# A helical minibinder for SsrA-binding protein

SsrA-binding protein, here from Pseudomonadota, partners tmRNA in the rescue of stalled bacterial ribosomes. The site examined combined a long, highly charged helix near the end of the target chain with a neighbouring surface of strands and loops. All structures and binding outcomes described here were computed rather than measured.

Target sequence: MSIIDNRKAFHDYFIEETYEAGLVLEGWEVKAIRAGRANIKEAYVILRGEELFILGMHISALQSASTHVETDPVRTRKLLMHAKEIAKLIGKVERAGFTLVPLDLHYAKGRIKATIGLAKGKKQYDKRESEKERDWERDKARLMRVKT

Starting binder, 74 residues: SEMEEIRLVVLKLLEVSDDPDIRRRARQLLRRVDVVIEAMGKGVSEFALRPLIRQYKVELSGLIREFLRIRAAQ

In silico complex, binder last:
């Protein structure tokens, strides 16, 4: 049963393969995902050694979250995948052009899981990419001039 | 590396901004930046990280513009 789909990923990438992964979630995150408070549109998956992490997944805490729990909505979260599959991913990510992206969150046997895509960017020349780099250089320069 | 450059710019923003929302968002970005830098130190190629570099530049640029707008209004 699907919780959220990453439609942006299918616009931006050709998806070569998919993998299922568990997530290491805190209690407040589980409650928030079940309430529909997750967004994976700007998330990516990285390999760090022999472990997988999802970066940039946004989970908004429910108001009922404990006042003693730090609720960083974009904290880095560990993914769980069999060692054989991780080894296969390591080999494939080292080939040029591949990125790991989350494609969905879903329920599997009552647990929250993610589908991870081995993705290759669609051909894109994008004037907006050039404009964004110019904006970055301008904004960086303006900030660096600010006196402490 | 470009991610280390981004880190230095985030640290500058944290040094000069008193706005709690900007500081919170900058700290959240810094945590993600540090994870990526650690991954690069363990051999993940910068090519595989290009989408994150671009995304973090856009996010940080937005924070900078908000900071400058607030500063100009004071």

In the starting model, binder helices 1 and 3 met the target helix around W136, D139 and L143, while helix 2 and the beginning of helix 3 lay against the strands and loops. Each variant was made from, and compared with, the best design up to that point, termed the baseline. All replacements were in the binder.

## Along the target helix

I6E + K12L weakened predicted affinity for the target. E6 still lay against target W136, but placed a charge where isoleucine had offered a nonpolar surface. L12 kept contact with target L143 and M144 and reached K147, yet lost the lysine's hydrogen bond to the V146 backbone. Either change could have been responsible.

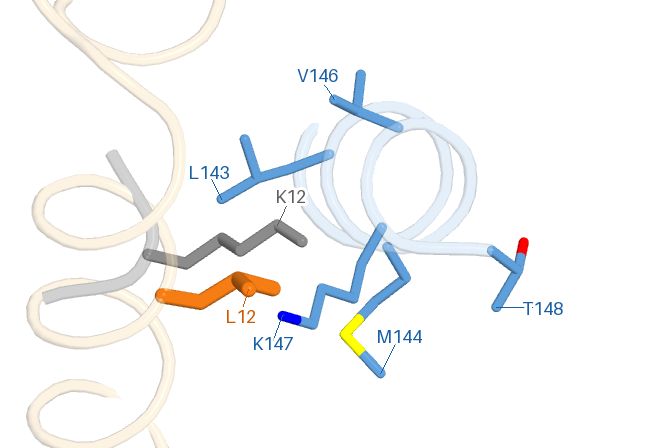
K12L beside target L143, M144 and V146, with the old side chain in gray, the new one in orange and target residues in blue. The close-ups each come from a single predicted structure, whose polar contacts are dashed; the text follows the consensus of the predictions, so the two can differ.

Introduced into the binder, K12F + R65Y was a major setback for modelled binding. The complex could not be placed reliably, leaving the new contacts unknown. Removing the salt bridge from R65 to target D139, along with the hydrogen-bonding lysine, was a plausible cause.

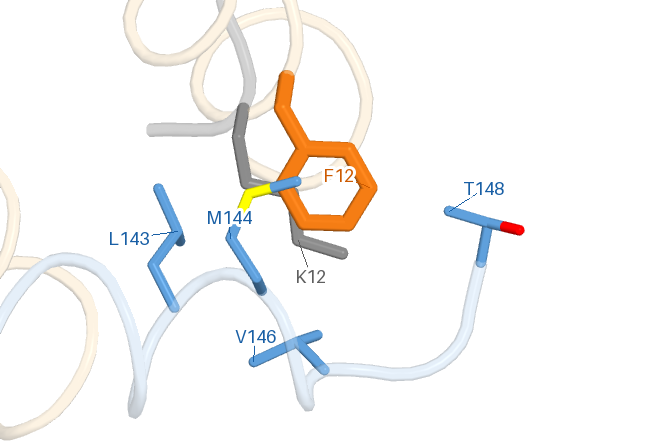
K12F with target L143, M144, V146 and T148.

In a word, the prediction for I6V + R71V was neutral. The smaller V6 still touched target W136, whereas V71 lost the arginine's contact with target V146. Both shortenings appeared tolerable, although opposing effects could have cancelled. The starting design remained the baseline.

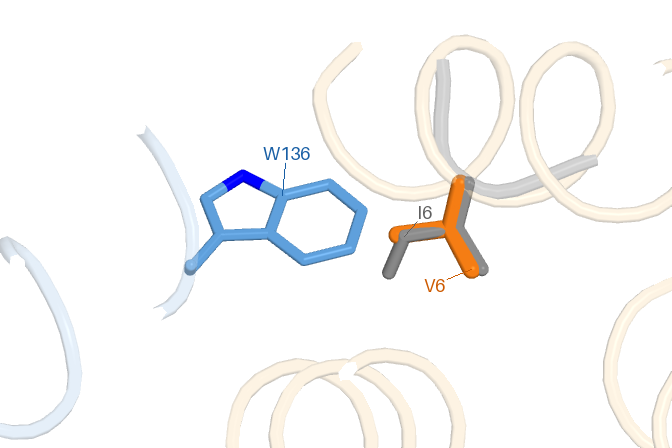
I6V beside target W136.

## Across the strands and adjoining helix

The A48K + L52D variant was predicted to bind worse. A48 had only grazed the target, and lysine found no lasting partner. L52 had rested on target Y44, a contact that the short, charged aspartate did not keep. The binder shifted, and its R31 lost a salt bridge to target D72.

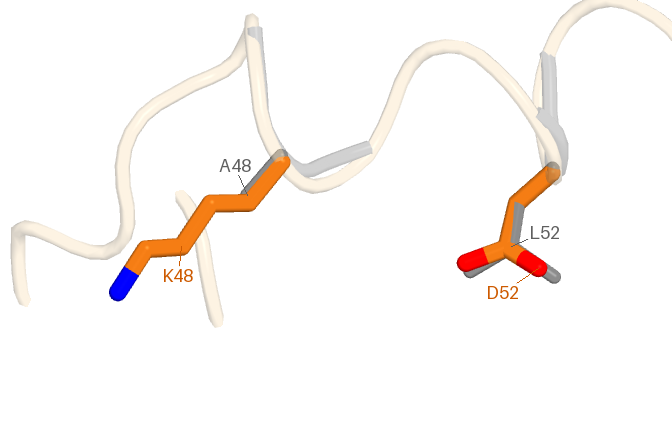
A48K + L52D, with the old binder laid onto the new pose.

R32Y + V58Y lowered computed affinity. R32 had lain against target L55 and V74, but Y32 made no stable contact. Y58 retained target K132 and added a hydrogen bond to E129. That gain apparently did not offset a shift in which binder R31 and E38 lost their salt bridges to target D72 and R48.

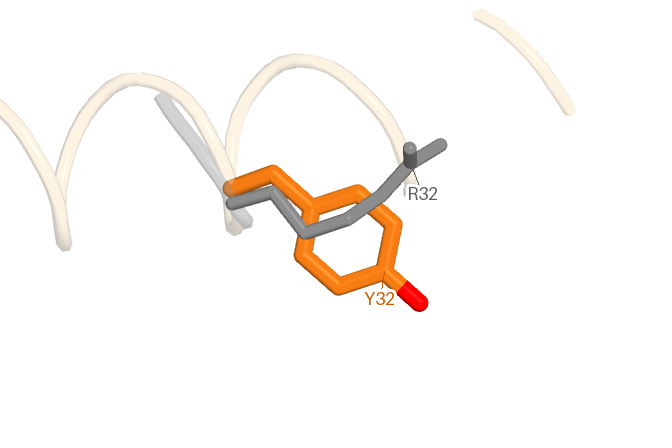
R32Y, with the old binder superimposed on the new pose.

Q55F + L68A was a setback for predicted binding. F55 exchanged glutamine's hydrogen bond to the target E42 backbone for packing against target Y13, and A68 scarcely reached target R142, on which leucine had rested. The binder again moved, making some new contacts while helix 2 lost others.

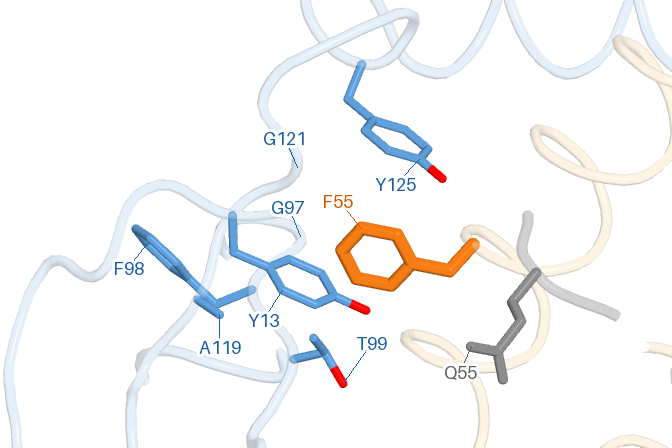
Q55F with target residues including Y13, F98 and Y125.

The prediction for V35F + F67Y was, in short, far better. V35 had touched target R48, L55 and T76; phenylalanine kept these and added I46 and F53, suggesting that its ring covered a largely hydrophobic patch more completely. Y67 stayed on target L143 but lost V146. The contacts pointed toward position 35, although neither replacement was tested alone. Both entered the baseline.

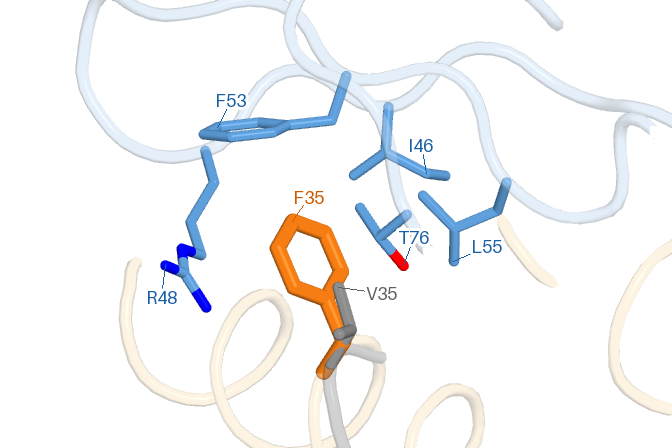
V35F among target I46, R48, F53, L55 and T76.

## Outside the contact surface

The S17T + M40E variant was expected to bind better. Neither position 17, in a loop, nor position 40, in helix 2, touched the target consistently before or after, so the contacts did not explain the gain. Both replacements were carried forward.

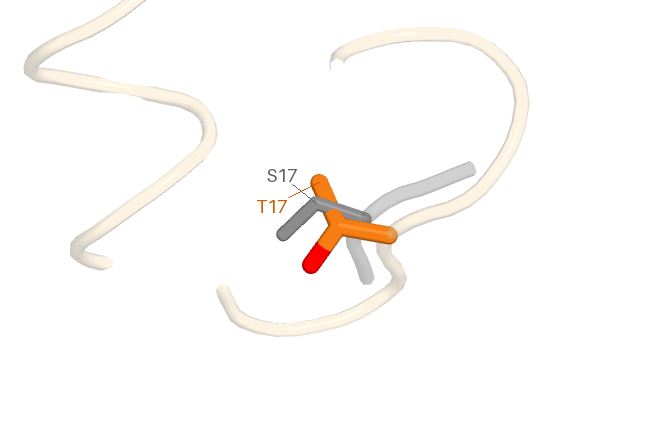
S17T, with no target residue close enough to be drawn.

## Around target R48 and L143

F35Y + Y67F greatly weakened predicted affinity. Y35 kept target I46, L55 and T76 but lost R48 and F53, perhaps because its hydroxyl was poorly accommodated in that patch. Restoring F67 recovered the contact with target V146. Since both positions again changed together, their contributions remained unresolved.

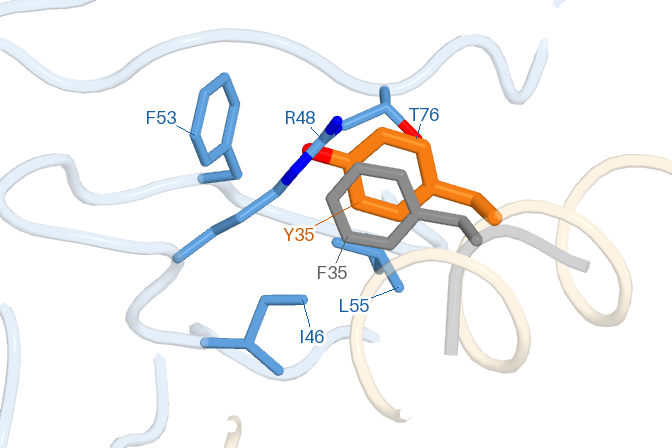
F35Y with target I46, R48, F53, L55 and T76.

Introduced into the baseline, K12W + Q55Y was a large setback for computed binding. W12 packed against target L143, M144 and T148, and its hydrogen bond went to the backbone of L143 instead of V146. Y55 touched target E42 without glutamine's hydrogen bond. The added aromatic bulk seemed a poor substitute for the original polar interactions.

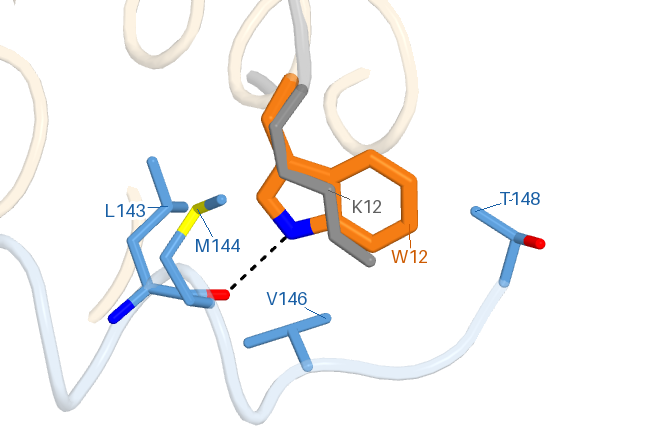
K12W beside target L143, M144, V146 and T148.

Put briefly, E38R + A39I was predicted to be far worse. E38 had formed a salt bridge with target R48, which A39 also touched. R38 instead paired with target D5 and D104 and hydrogen-bonded to S2, while I39 met target F10. Binder F35 lost target I46 and R48. The charge reversal, possibly aided by the bulkier isoleucine, may have driven helix 2 away from R48.

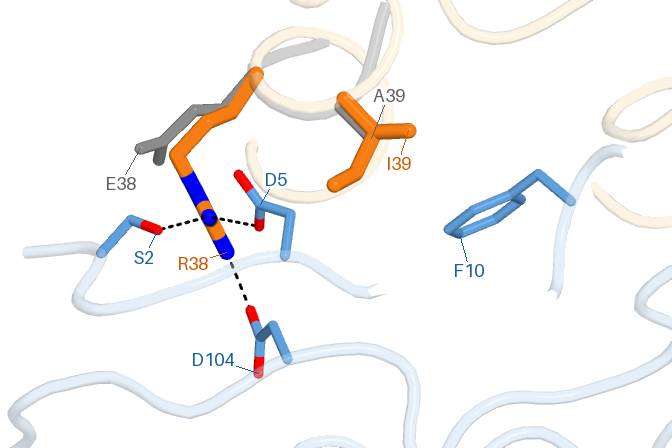
E38R + A39I with target S2, D5, F10 and D104, the old binder laid onto the new pose.

For K12H + Q55M, the modelled interface bound far worse. H12 hydrogen-bonded to the backbones of target L143 and V146, so a missing V146 bond could not explain this result. M55 touched target Y44 and G56 but gave up the E42 backbone bond, and binder V58 lost target K132. Loss of the E42 bond was common to every Q55 replacement, making it a plausible contributor, though one never isolated.

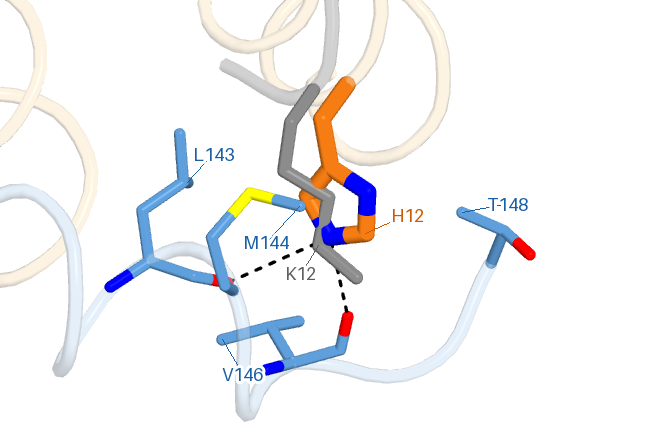
K12H beside target L143, M144, V146 and T148.

M3P + E38D improved predicted affinity. Position 3 had no persistent target contact in either form. The shorter D38 preserved the salt bridge to target R48 without packing against it, while binder V44 gained contact with R48 and binder L52 with target I46. A shorter acid may have let these surfaces settle closer, although proline could also have contributed. Both replacements joined the baseline.

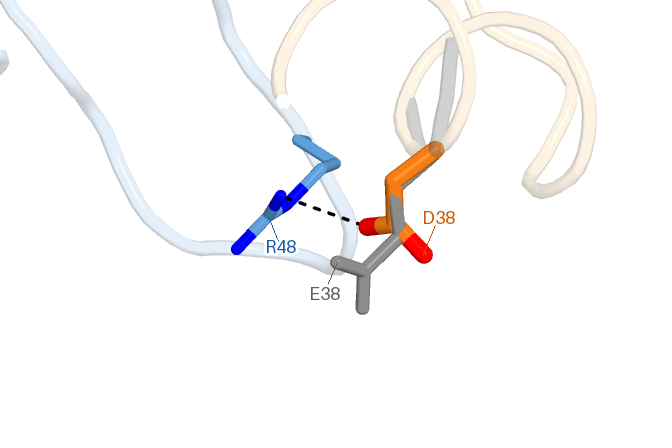
E38D beside target R48.

## At the loops bordering the strands

R32I + F47W was a severe setback for expected binding. I32 lost the arginine's contact with target V74. F47 had rested on target G97 and F98, whereas tryptophan spread along V93 to G97 and left F98. Binder Q28 also lost target D72, and binder R31 its salt bridge to E70, suggesting a looser hold on that acidic loop.

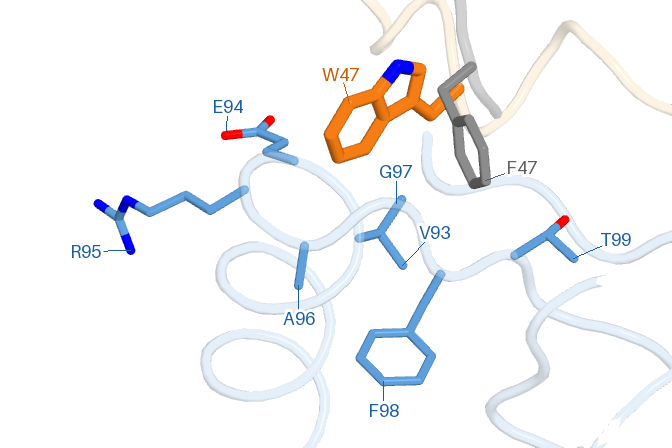
F47W alongside target residues V93 to T99.

In sum, the computed result for Q28R + R71W was far worse. R28 added a salt bridge to target D72, which glutamine had merely touched, while W71 lost target V146. The contacts did not readily explain the decline, since the neutral variant containing R71V had lost that same contact.

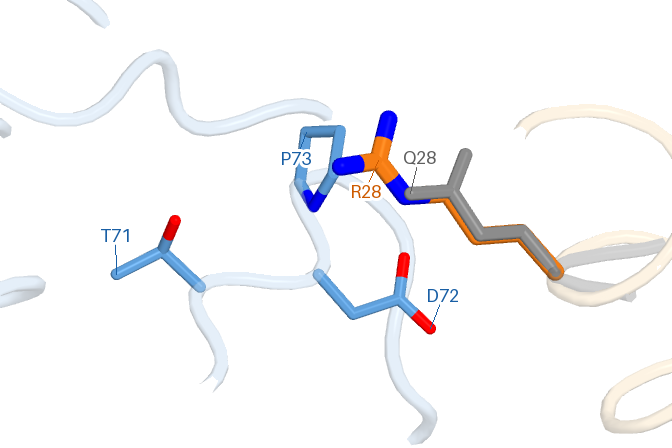
Q28R with target T71, D72 and P73.

The R32I + P51V variant was predicted to bind far worse, and no dependable arrangement of the complex emerged. In the baseline, R32 had touched target V74, and P51 target Y44. Every variant replacing R32 had fared poorly, but exchanging proline might also have altered the beginning of helix 3.

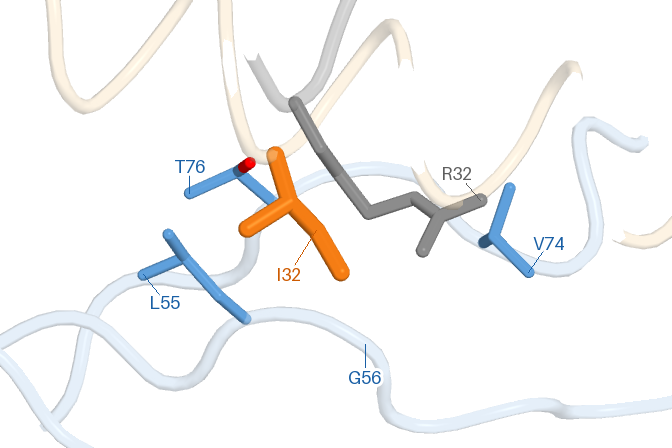
R32I with target L55, G56, V74 and T76.

## The interface as a whole

The best design carried M3P + S17T + V35F + E38D + M40E + F67Y. It was predicted to bind far better than the starting binder, and its interface was modelled with confidence.

Final sequence: SEPEEIRLVVLKLLEVTDDPDIRRRARQLLRRVDFVIDAEGKGVSEFALRPLIRQYKVELSGLIREYLRIRAAQ

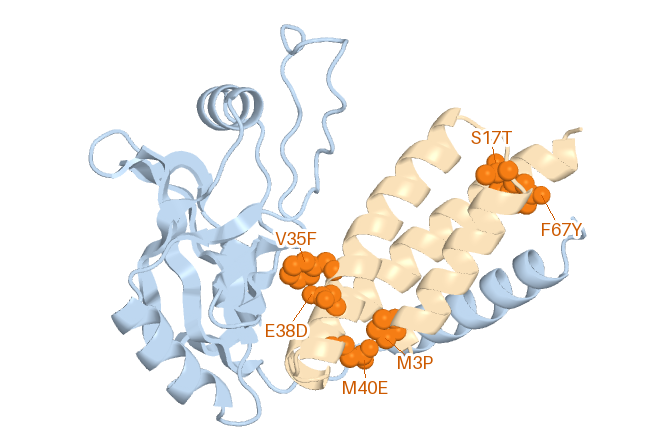
The final complex, with the target in pale blue, the binder in pale orange and side chains differing from the start as orange spheres.

On the target's strands, the predictions favored phenylalanine at binder position 35 against target I46, F53 and L55, an acid at 38 opposite target R48, and a nonpolar residue at 52 against target Y44. Along the target helix, the favored design placed nonpolar side chains at 6, 9 and 60 on W136, and at 13 and 64 on L143, joined there by tyrosine at 67. Binder S61 and R65 supplied polar partners for target D139. The predictions also favored retaining binder K12 and Q55, both hydrogen-bonded to the target backbone, and R32 beside target V74.

The changes to avoid, on these predictions, were a positive charge at 38, acids at 6 or 52, tyrosine at 35, and aromatic or aliphatic substitutes at 12, 32 and 55. Because replacements came in pairs, each preference remained an inference. An added salt bridge or a larger ring did not by itself ensure better predicted binding, and the improved variants were ones that left the existing polar interactions in place.